Q: What is the target?

A: It is RimM, a ribosome maturation factor from Chloroflexota, or possibly one domain of it.

Q: Here is the target sequence: MASFNPLVRSRNTDDTQLKKVSVAVVVGTWGVKGHVKVKRFGSSSEIFNPGSIVSHNKGDLIVQNARSTRSQNNDILIVKFESIDSIEKAEALKGLDLKILQSALKDLPEWNYYHYELIGLKVFSVEGEDIGILKKIIETGANDVYVVISDVGDEVLYPAIKEVILEVNIDSQFLIVEPQNII

And here is the starting minibinder: MEEELERALRGIMRVYYHMKRELNEKNEDGEFPSDEEFRVFRLVQDAYEDVKEAYGREVRASRQ

Predicted starting complex, target first:
């Protein structure tokens, strides 16, 4: 089973830096204080984290808060956007296609990366600990395993899943992992 | 200078991820941040982005 799609995004042309891709659609309002229901496409939760910027055909919106509806198999999120603070403003968003820059997808943990892009990255924990350098990636039939070597030579293994790999920043040359309770 | 920028990066990332987790936990409980809580988070997020950019520039320069 293929785990990542490593090729289709690898050409970093000027045109792709400005292109936007649809990630969700506004399907309704929720409550009277400006919240909206958003049906997302795909599984990436990072798109709607607080502070994220999403766009529609007439402008940009900043995510203030988002939550799931607690229903299984439900792609619906309840989202509050900054400055959308009344039901009237929320109603104006219904039906809009929400997009992000294609280049922003490359910075998401679920975005596919070539191994050469990842080897050599500095690895930090979310608590700011310097874990080491990513030296090797072990491909498996399920999830890849990142092999990180500390400055004293210890190996630390991380499964390449979203709960563990929290941020990958190719431009700044680091990645961030959750403190390891597994492995 | 790279060491100083790395220390700043590690410090600000701790604060950023702590605040992000707190906001996400409120979401799981069906709560939303106040305008003030969100405003403070945005300030931290902006600082994190600025420090990431400065650190990245320093790392790239040292590799050239």
């Amino acid at each position: 089973m293929a785990s990542f799609n490593p090729l289709v995004r690898s050409r970093n042309t000027d045109d792709t830096q400005l292109k936007k891709v649809s990630v969700a659609v506004v399907v309704g309002t929720w409550g009277v204080k400006g919240h909206v229901k958003v049906k997302r496409f795909g599984s990436s939760s990072e798109i709607f984290n607080p502070g994220s910027i999403v766009s529609h055909n007439k402008g940009d919106l900043i995510v203030q808060n988002a939550r799931s509806t607690r229903s299984q198999n439900n792609d619906i999120l309840i989202v509050k956007f900054e400055s959308i603070d009344s039901i009237e403003k929320a109603e104006a968003l219904k039906g809009l296609d929400l997009k992000i820059l294609q280049s922003a997808l490359k910075d998401l943990p679920e975005w596919n990366y070539y191994h050469y892009e990842l080897i050599g990255l500095k690895v930090f924990s979310v608590e700011g600990e310097d874990i080491g350098i990513l030296k090797k990636i072990i491909e498996t039939g399920a999830n890849d395993v990142y092999v990180v070597i500390s400055d004293v030579g210890d190996e630390v293994l991380y499964p390449a899943i979203k709960e563990v790999i929290l941020e990958v920043n190719i431009d700044s040359q680091f990645l961030i992992v959750e403190p390891q309770n597994i492995i | 200078m790279e060491e100083e920028l790395e220390r700043a990066l590690r410090g600000i990332m701790r604060v950023y991820y702590h605040m992000k987790r707190e906001l996400n936990e409120k979401n799981e409980d069906g709560e939303f941040p106040s305008d003030e809580e969100f405003r403070v988070f945005r300030l931290v997020q902006d600082a994190y982005e600025d420090v990431k950019e400065a650190y990245g520039r320093e790392v790239r320069a040292s590799r050239q």

Where does it sit?

A: Its two helices and their connecting loop lie across target strands and loops. One patch includes the target's hydrophobic Phe124, Phe174 and Ile176, bordered by charged residues. Another includes its Pro50 and the strand from Ile62 to Arg67. All structures and binding outcomes here are computed, not measured.

Q: The binder's loop residue Phe32 rests against target His35, Asn65 and Arg67. What's F32W likely to do to binding?

A: Likely nothing. Tryptophan keeps those neighbours and reaches target Lys80, while binder Asn27 stops packing against target Ala66. The starting design remains the baseline.

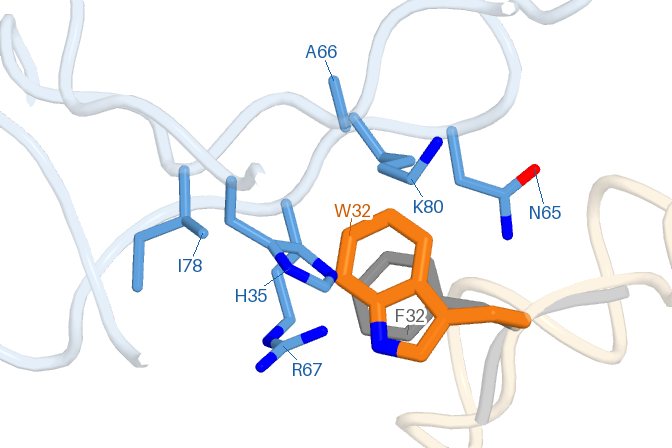
F32W, with the old side chain gray, the new one orange, and target residues including His35, Asn65, Arg67 and Lys80 blue. Each close-up shows one of several predicted models, with close polar atoms joined by dashes; a bond that most other predictions lack is treated as absent in the text.

Q: Glu6, in the binder's first helix, touches target Phe124 and forms a salt bridge with Lys122, close to the like-charged Asp130. Can the E6D variant out-bind the baseline?

A: No, it's a predicted tie. The shorter aspartate loses the salt bridge and the packing but stays near Asp130. Binder Leu9 now meets Phe124, which may compensate.

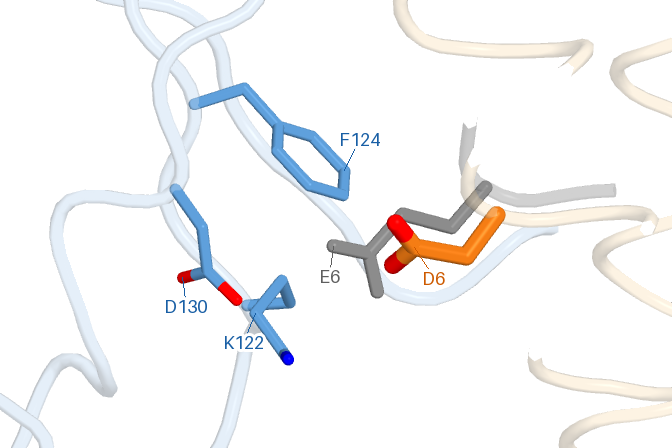
E6D beside target Lys122, Phe124 and Asp130.

Q: Arg60, in the binder's second helix, hydrogen-bonds to the backbone of target Asp171. Hypothetically, would R60N make binding worse or better?

A: Neither, by prediction. Asparagine makes the same bond, suggesting that arginine's length and charge are dispensable.

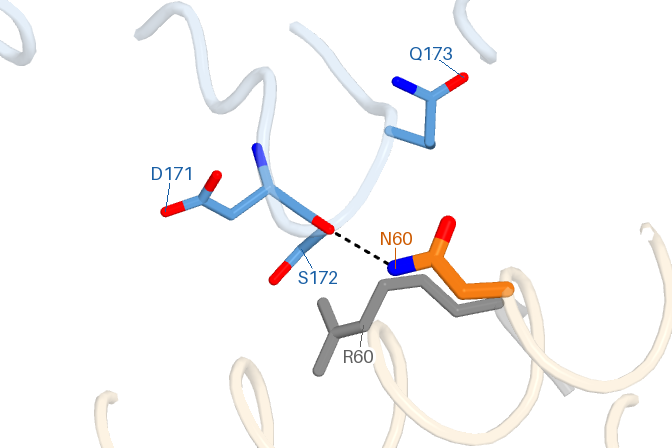
R60N with target Asp171, Ser172 and Gln173.

Q: Gln45, in that same helix, lies against target Gly51. Gain, loss or no change from Q45M?

A: No change is expected. Methionine also lies against Gly51, so this contact seems indifferent to the polar amide.

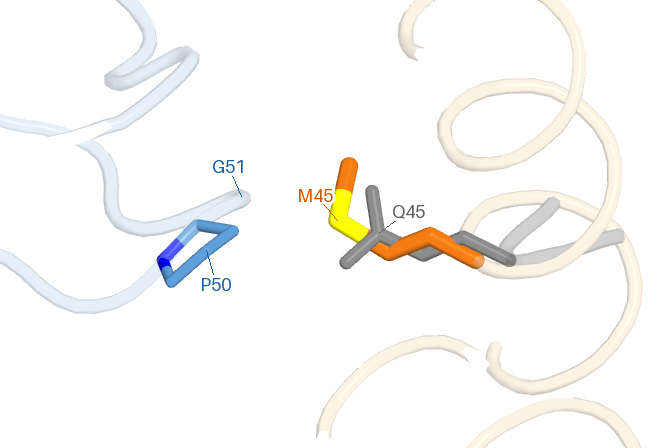
Q45M near target Pro50 and Gly51.

Q: Pro33, in the binder's loop, contacts target Asn65. Is P33I neutral as far as binding goes?

A: No, it's predicted to be beneficial, and it joins the baseline. Isoleucine packs against target Pro50 and Asn65, and its backbone hydrogen-bonds to Gln64 and Asn65. Binder Asn27 also gains contact with Pro50 and a bond to the backbone of target Phe48, though binder Phe32 and Gln45 lose packing. Proline has no backbone NH and restricts the chain, so replacing it probably helps the loop fit along the target strand.

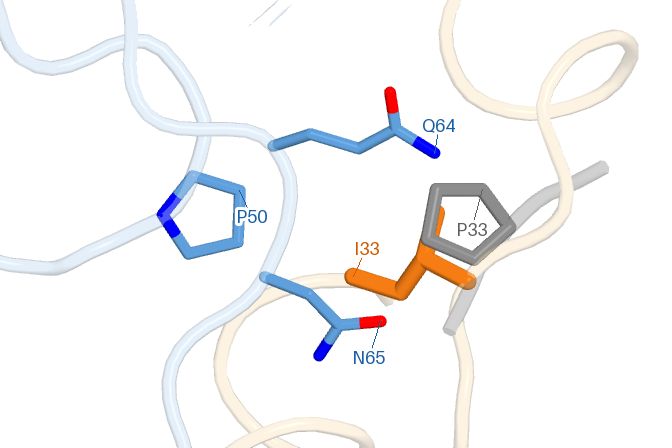
P33I with target Pro50, Gln64 and Asn65.

Q: Asn24, in the binder's first helix, leans on target Asn49. Would N24I be a gain or a loss for binding?

A: A predicted loss. Isoleucine only grazes target Pro50. Binder Asn27 loses its bond to target Phe48, and binder Ile33 loses its Pro50 contact and its bond to target Asn65. A branched, nonpolar side chain may unsettle this largely polar corner.

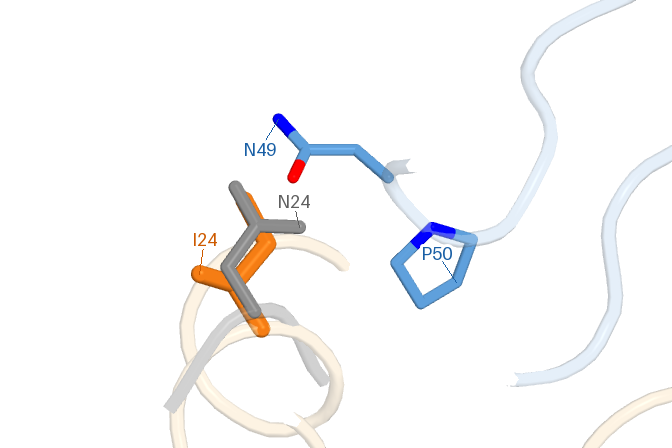
N24I beside target Asn49 and Pro50.

Q: Further along that helix, Asn27 hydrogen-bonds to target Asn65 and the backbones of Phe48 and Ala66, and nestles against Pro50. What's N27Q likely to do to binding?

A: Likely diminish it greatly. The variant cannot be placed reliably on the target, so its contacts are unknown. Glutamine carries the same amide on a longer arm, which suggests that these bonds depend on exact reach.

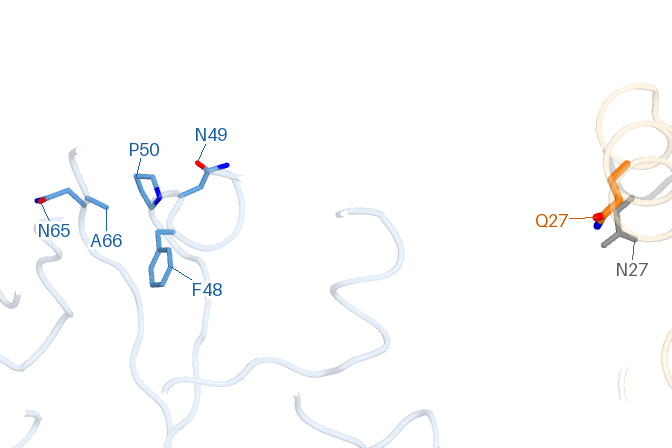
N27Q with target Phe48, Pro50, Asn65 and Ala66.

Q: The binder's loop residue Gly30 just brushes target Arg67. Can the G30A variant out-bind the baseline?

A: No, they tie in the predictions. Alanine settles against Arg67, but an added methyl group is apparently too little to matter.

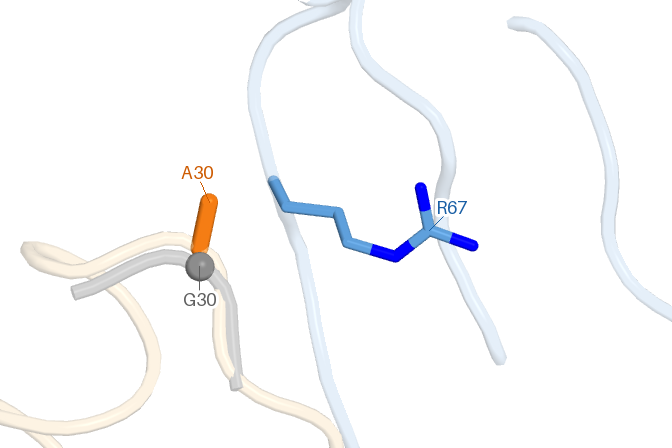
G30A next to target Arg67.

Q: With Ile33 in place, binder Phe32 only skims target His35, Asn65 and Arg67. Would F32W make this baseline worse at binding or better?

A: Neither, as modelled. Tryptophan packs against those residues plus target Trp30 and Ile78. The contacts don't explain why this wider coverage brings no benefit.

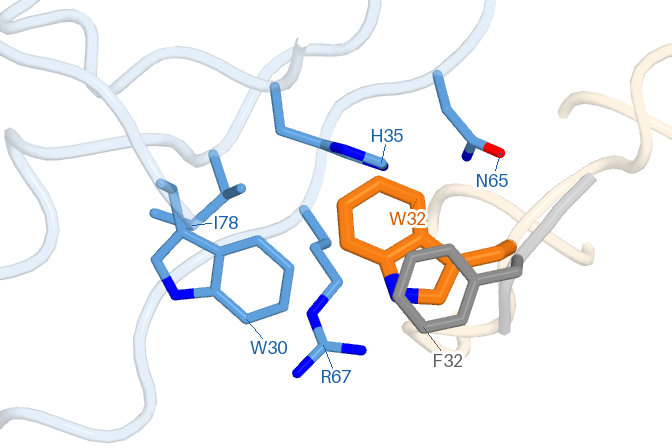
F32W among target Trp30, His35, Asn65, Arg67 and Ile78.

Q: Arg21, in the binder's first helix, forms a salt bridge with target Glu178. Gain, loss or no change from R21K?

A: No computed change. Lysine keeps the charge but finds no lasting partner, so the bridge probably contributes little, as is common when water competes for charged groups.

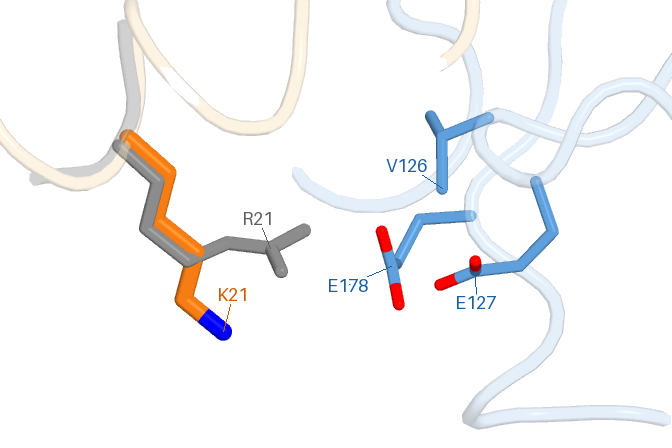
R21K with target Val126, Glu127 and Glu178.

Q: In this baseline, binder Glu6 touches target Phe124 and sits near the negative Asp130. Is the charge reversal E6K neutral for binding?

A: Yes, it's predicted to be neutral. Lysine keeps the Phe124 contact and pairs with Asp130, but lies near the target's positive Lys122. Attraction and repulsion may roughly cancel for either charge.

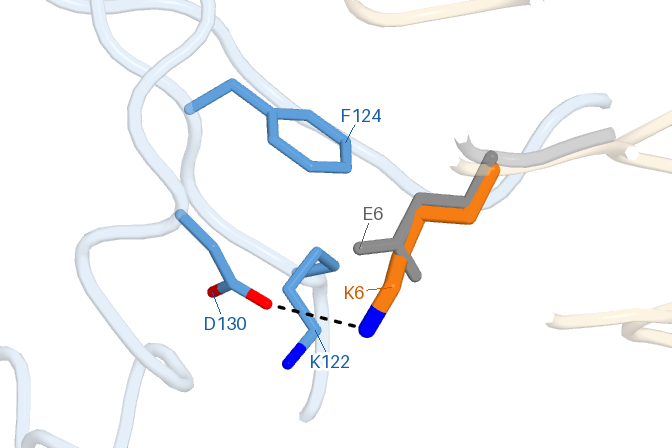
E6K with target Lys122, Phe124 and Asp130.

Q: Gly56, in the binder's second helix, hardly reaches target Asp171 and Ser172. Would G56S be a gain or a loss?

A: Neither one is predicted. Serine contacts both, and binder Val59 meets Ser172, but binder Arg60 loses its bond to the Asp171 backbone. It may be an even trade.

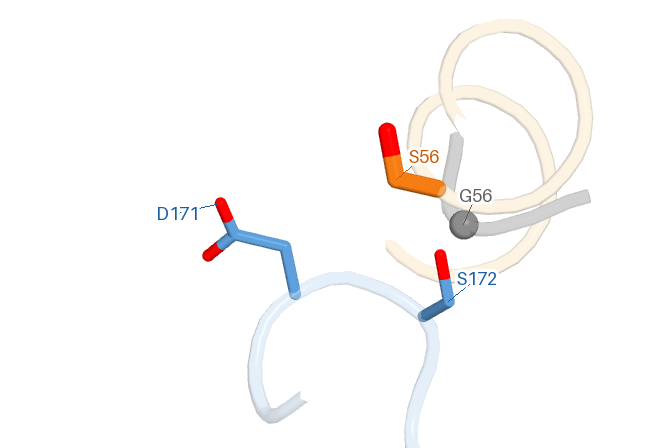
G56S beside target Asp171 and Ser172.

Q: Met13, in the binder's first helix, rests on target Phe124 and Ile176. What's M13I likely to do to binding?

A: Likely enhance it, so the baseline now carries P33I and M13I. Isoleucine keeps those contacts and adds target Val126, while binder Leu9 reaches Phe124. A compact, less flexible side chain probably fits this hydrophobic patch better, even though binder Arg14 loses its salt bridge with target Glu127.

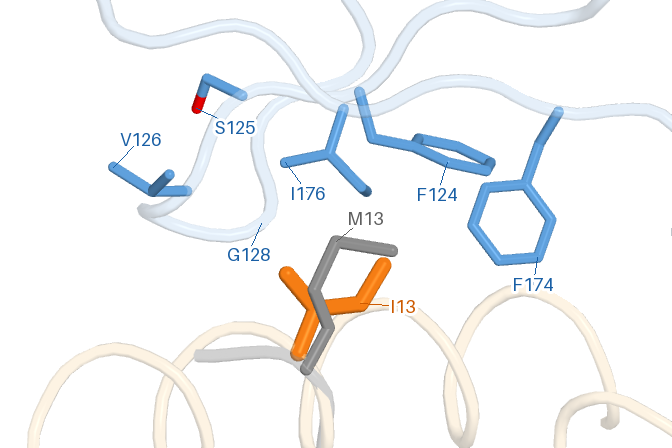
M13I among target Phe124, Val126 and Ile176.

Q: Binder Ile13 now touches target Phe124, Val126 and Ile176. Can the I13Y variant out-bind the baseline?

A: No, it's predicted to fall far short. Both position 13 and binder Leu9 lose Phe124, and binder Tyr17 loses target Ile176 and Glu167. New polar links to target Glu127 and Glu178 don't make up for that. The bulky ring probably disrupts the hydrophobic packing around it.

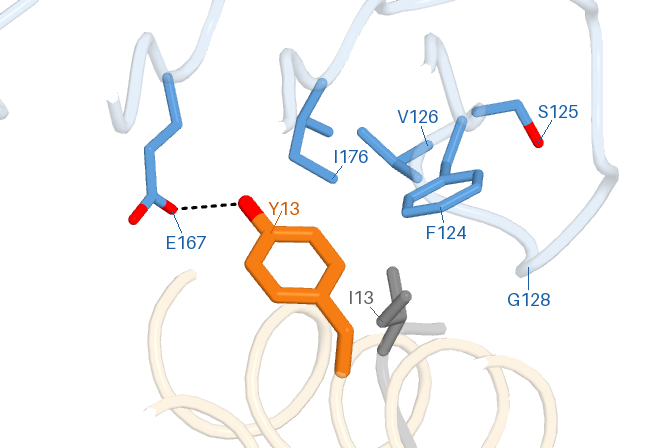
I13Y with target Phe124, Val126, Glu167 and Ile176.

Q: Tyr55, in the binder's second helix, lies against target Phe174. Hypothetically, would Y55D make binding worse or better?

A: Much worse, by prediction. Aspartate scarcely meets target Ser172 and Phe174. Replacing an aromatic ring with a short, charged group likely uncovers hydrophobic surface, and a new salt bridge between binder Arg60 and target Asp171 doesn't rescue the variant.

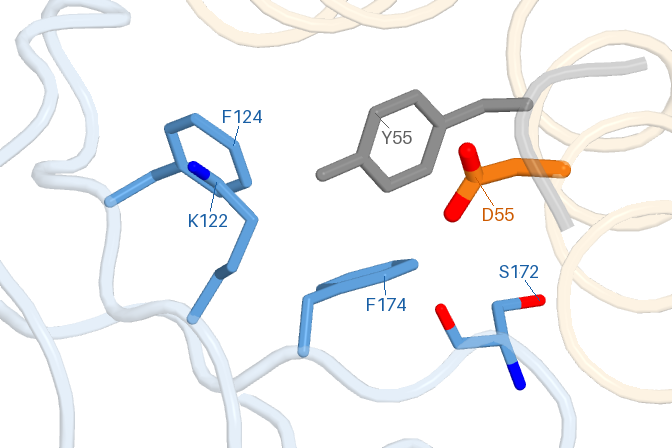
Y55D near target Phe124, Ser172 and Phe174.

Q: Phe38, early in that helix, contacts target Pro50, Gly51, Ile62, Val63, Gln64 and Glu82. Gain, loss or no change from F38M?

A: A loss is expected. Methionine retains only Pro50 and Gln64. Binder Asn24 also leaves target Asn49, and binder Gln45 loses a bond to the Gly51 backbone. The broad ring seems to fill this site as a slender chain cannot.

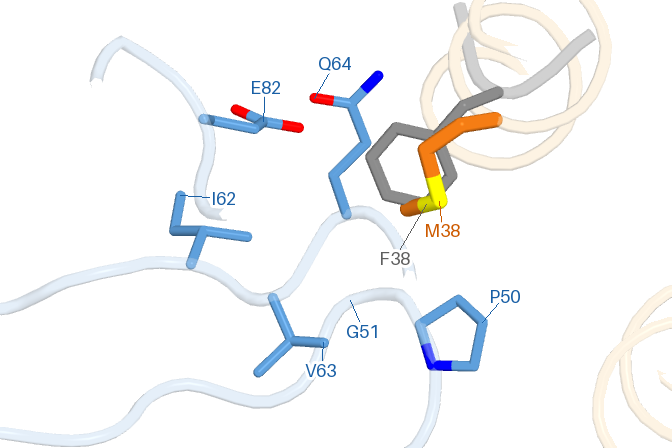
F38M among target Pro50, Gly51, Ile62, Val63, Gln64 and Glu82.

Q: Binder Arg60 still bonds to the backbone of target Asp171. Is R60N a neutral mutation on the present baseline?

A: Yes, neutral in the predictions. Asparagine again preserves the bond. Binder Gln45 loses its bond to target Gly51, apparently at little cost.

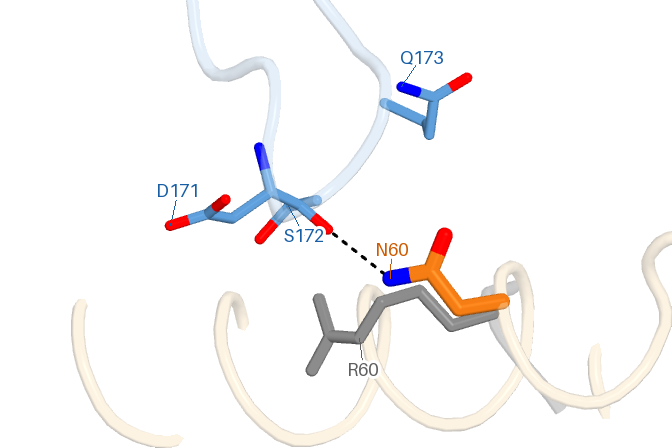
R60N beside target Asp171, Ser172 and Gln173.

Q: Lys52, in the binder's second helix, forms a salt bridge with target Glu167, touches Phe174 and bonds through its own backbone to Ser172. Would K52Y be a gain or a loss?

A: A predicted gain, and it is carried forward. Tyrosine gives up the salt bridge, keeps the backbone bond and packs against target Asn169, Ser172 and Phe174. Binder Arg14 also regains its bridge to target Glu127. The ring's broader packing plausibly outweighs the lost charge pair.

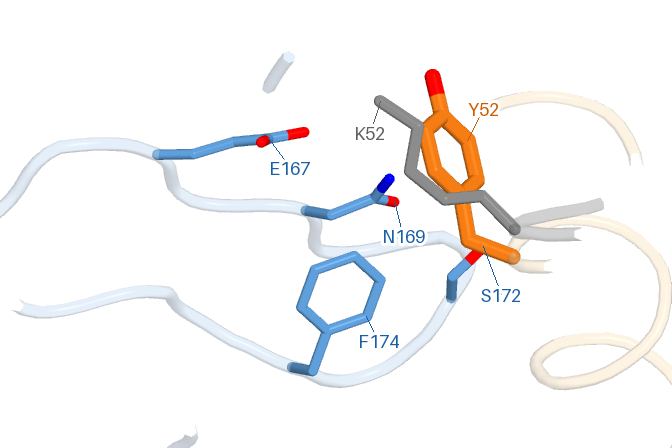
K52Y with target Glu167, Asn169, Ser172 and Phe174.

Q: Which design is best overall?

A: The one carrying P33I, M13I and K52Y. It is predicted to bind far better than the start, with a confidently modelled interface. Its sequence is: MEEELERALRGIIRVYYHMKRELNEKNEDGEFISDEEFRVFRLVQDAYEDVYEAYGREVRASRQ

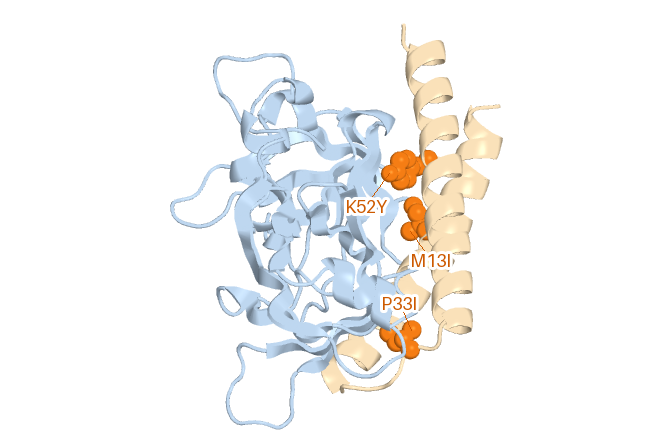
The final complex, with the target pale blue, the binder pale orange and the side chains changed by P33I, M13I and K52Y as orange spheres.

Q: What does this target want from a binder?

A: The predictions favor close hydrophobic packing over target Phe124, Val126, Phe174 and Ile176. On the binder, that means a compact, branched isoleucine at 13, flanked by Leu9 and Tyr17, and aromatic tyrosines at 52 and 55.

Around target Pro50 and the neighbouring strand, they favor a binder with a phenylalanine ring at 38, short asparagine amides at 24 and 27, and a residue such as isoleucine at 33 that can pack while its backbone hydrogen-bonds. The mutations tried at binder positions 6, 21, 30, 32, 45, 56 and 60 make little predicted difference, so an extra contact or salt bridge does not by itself signal a gain.

The predictions argue against a bulky ring at 13, a branched hydrophobe at 24, a longer amide at 27, a slim, flexible chain at 38 and a short acid at 55.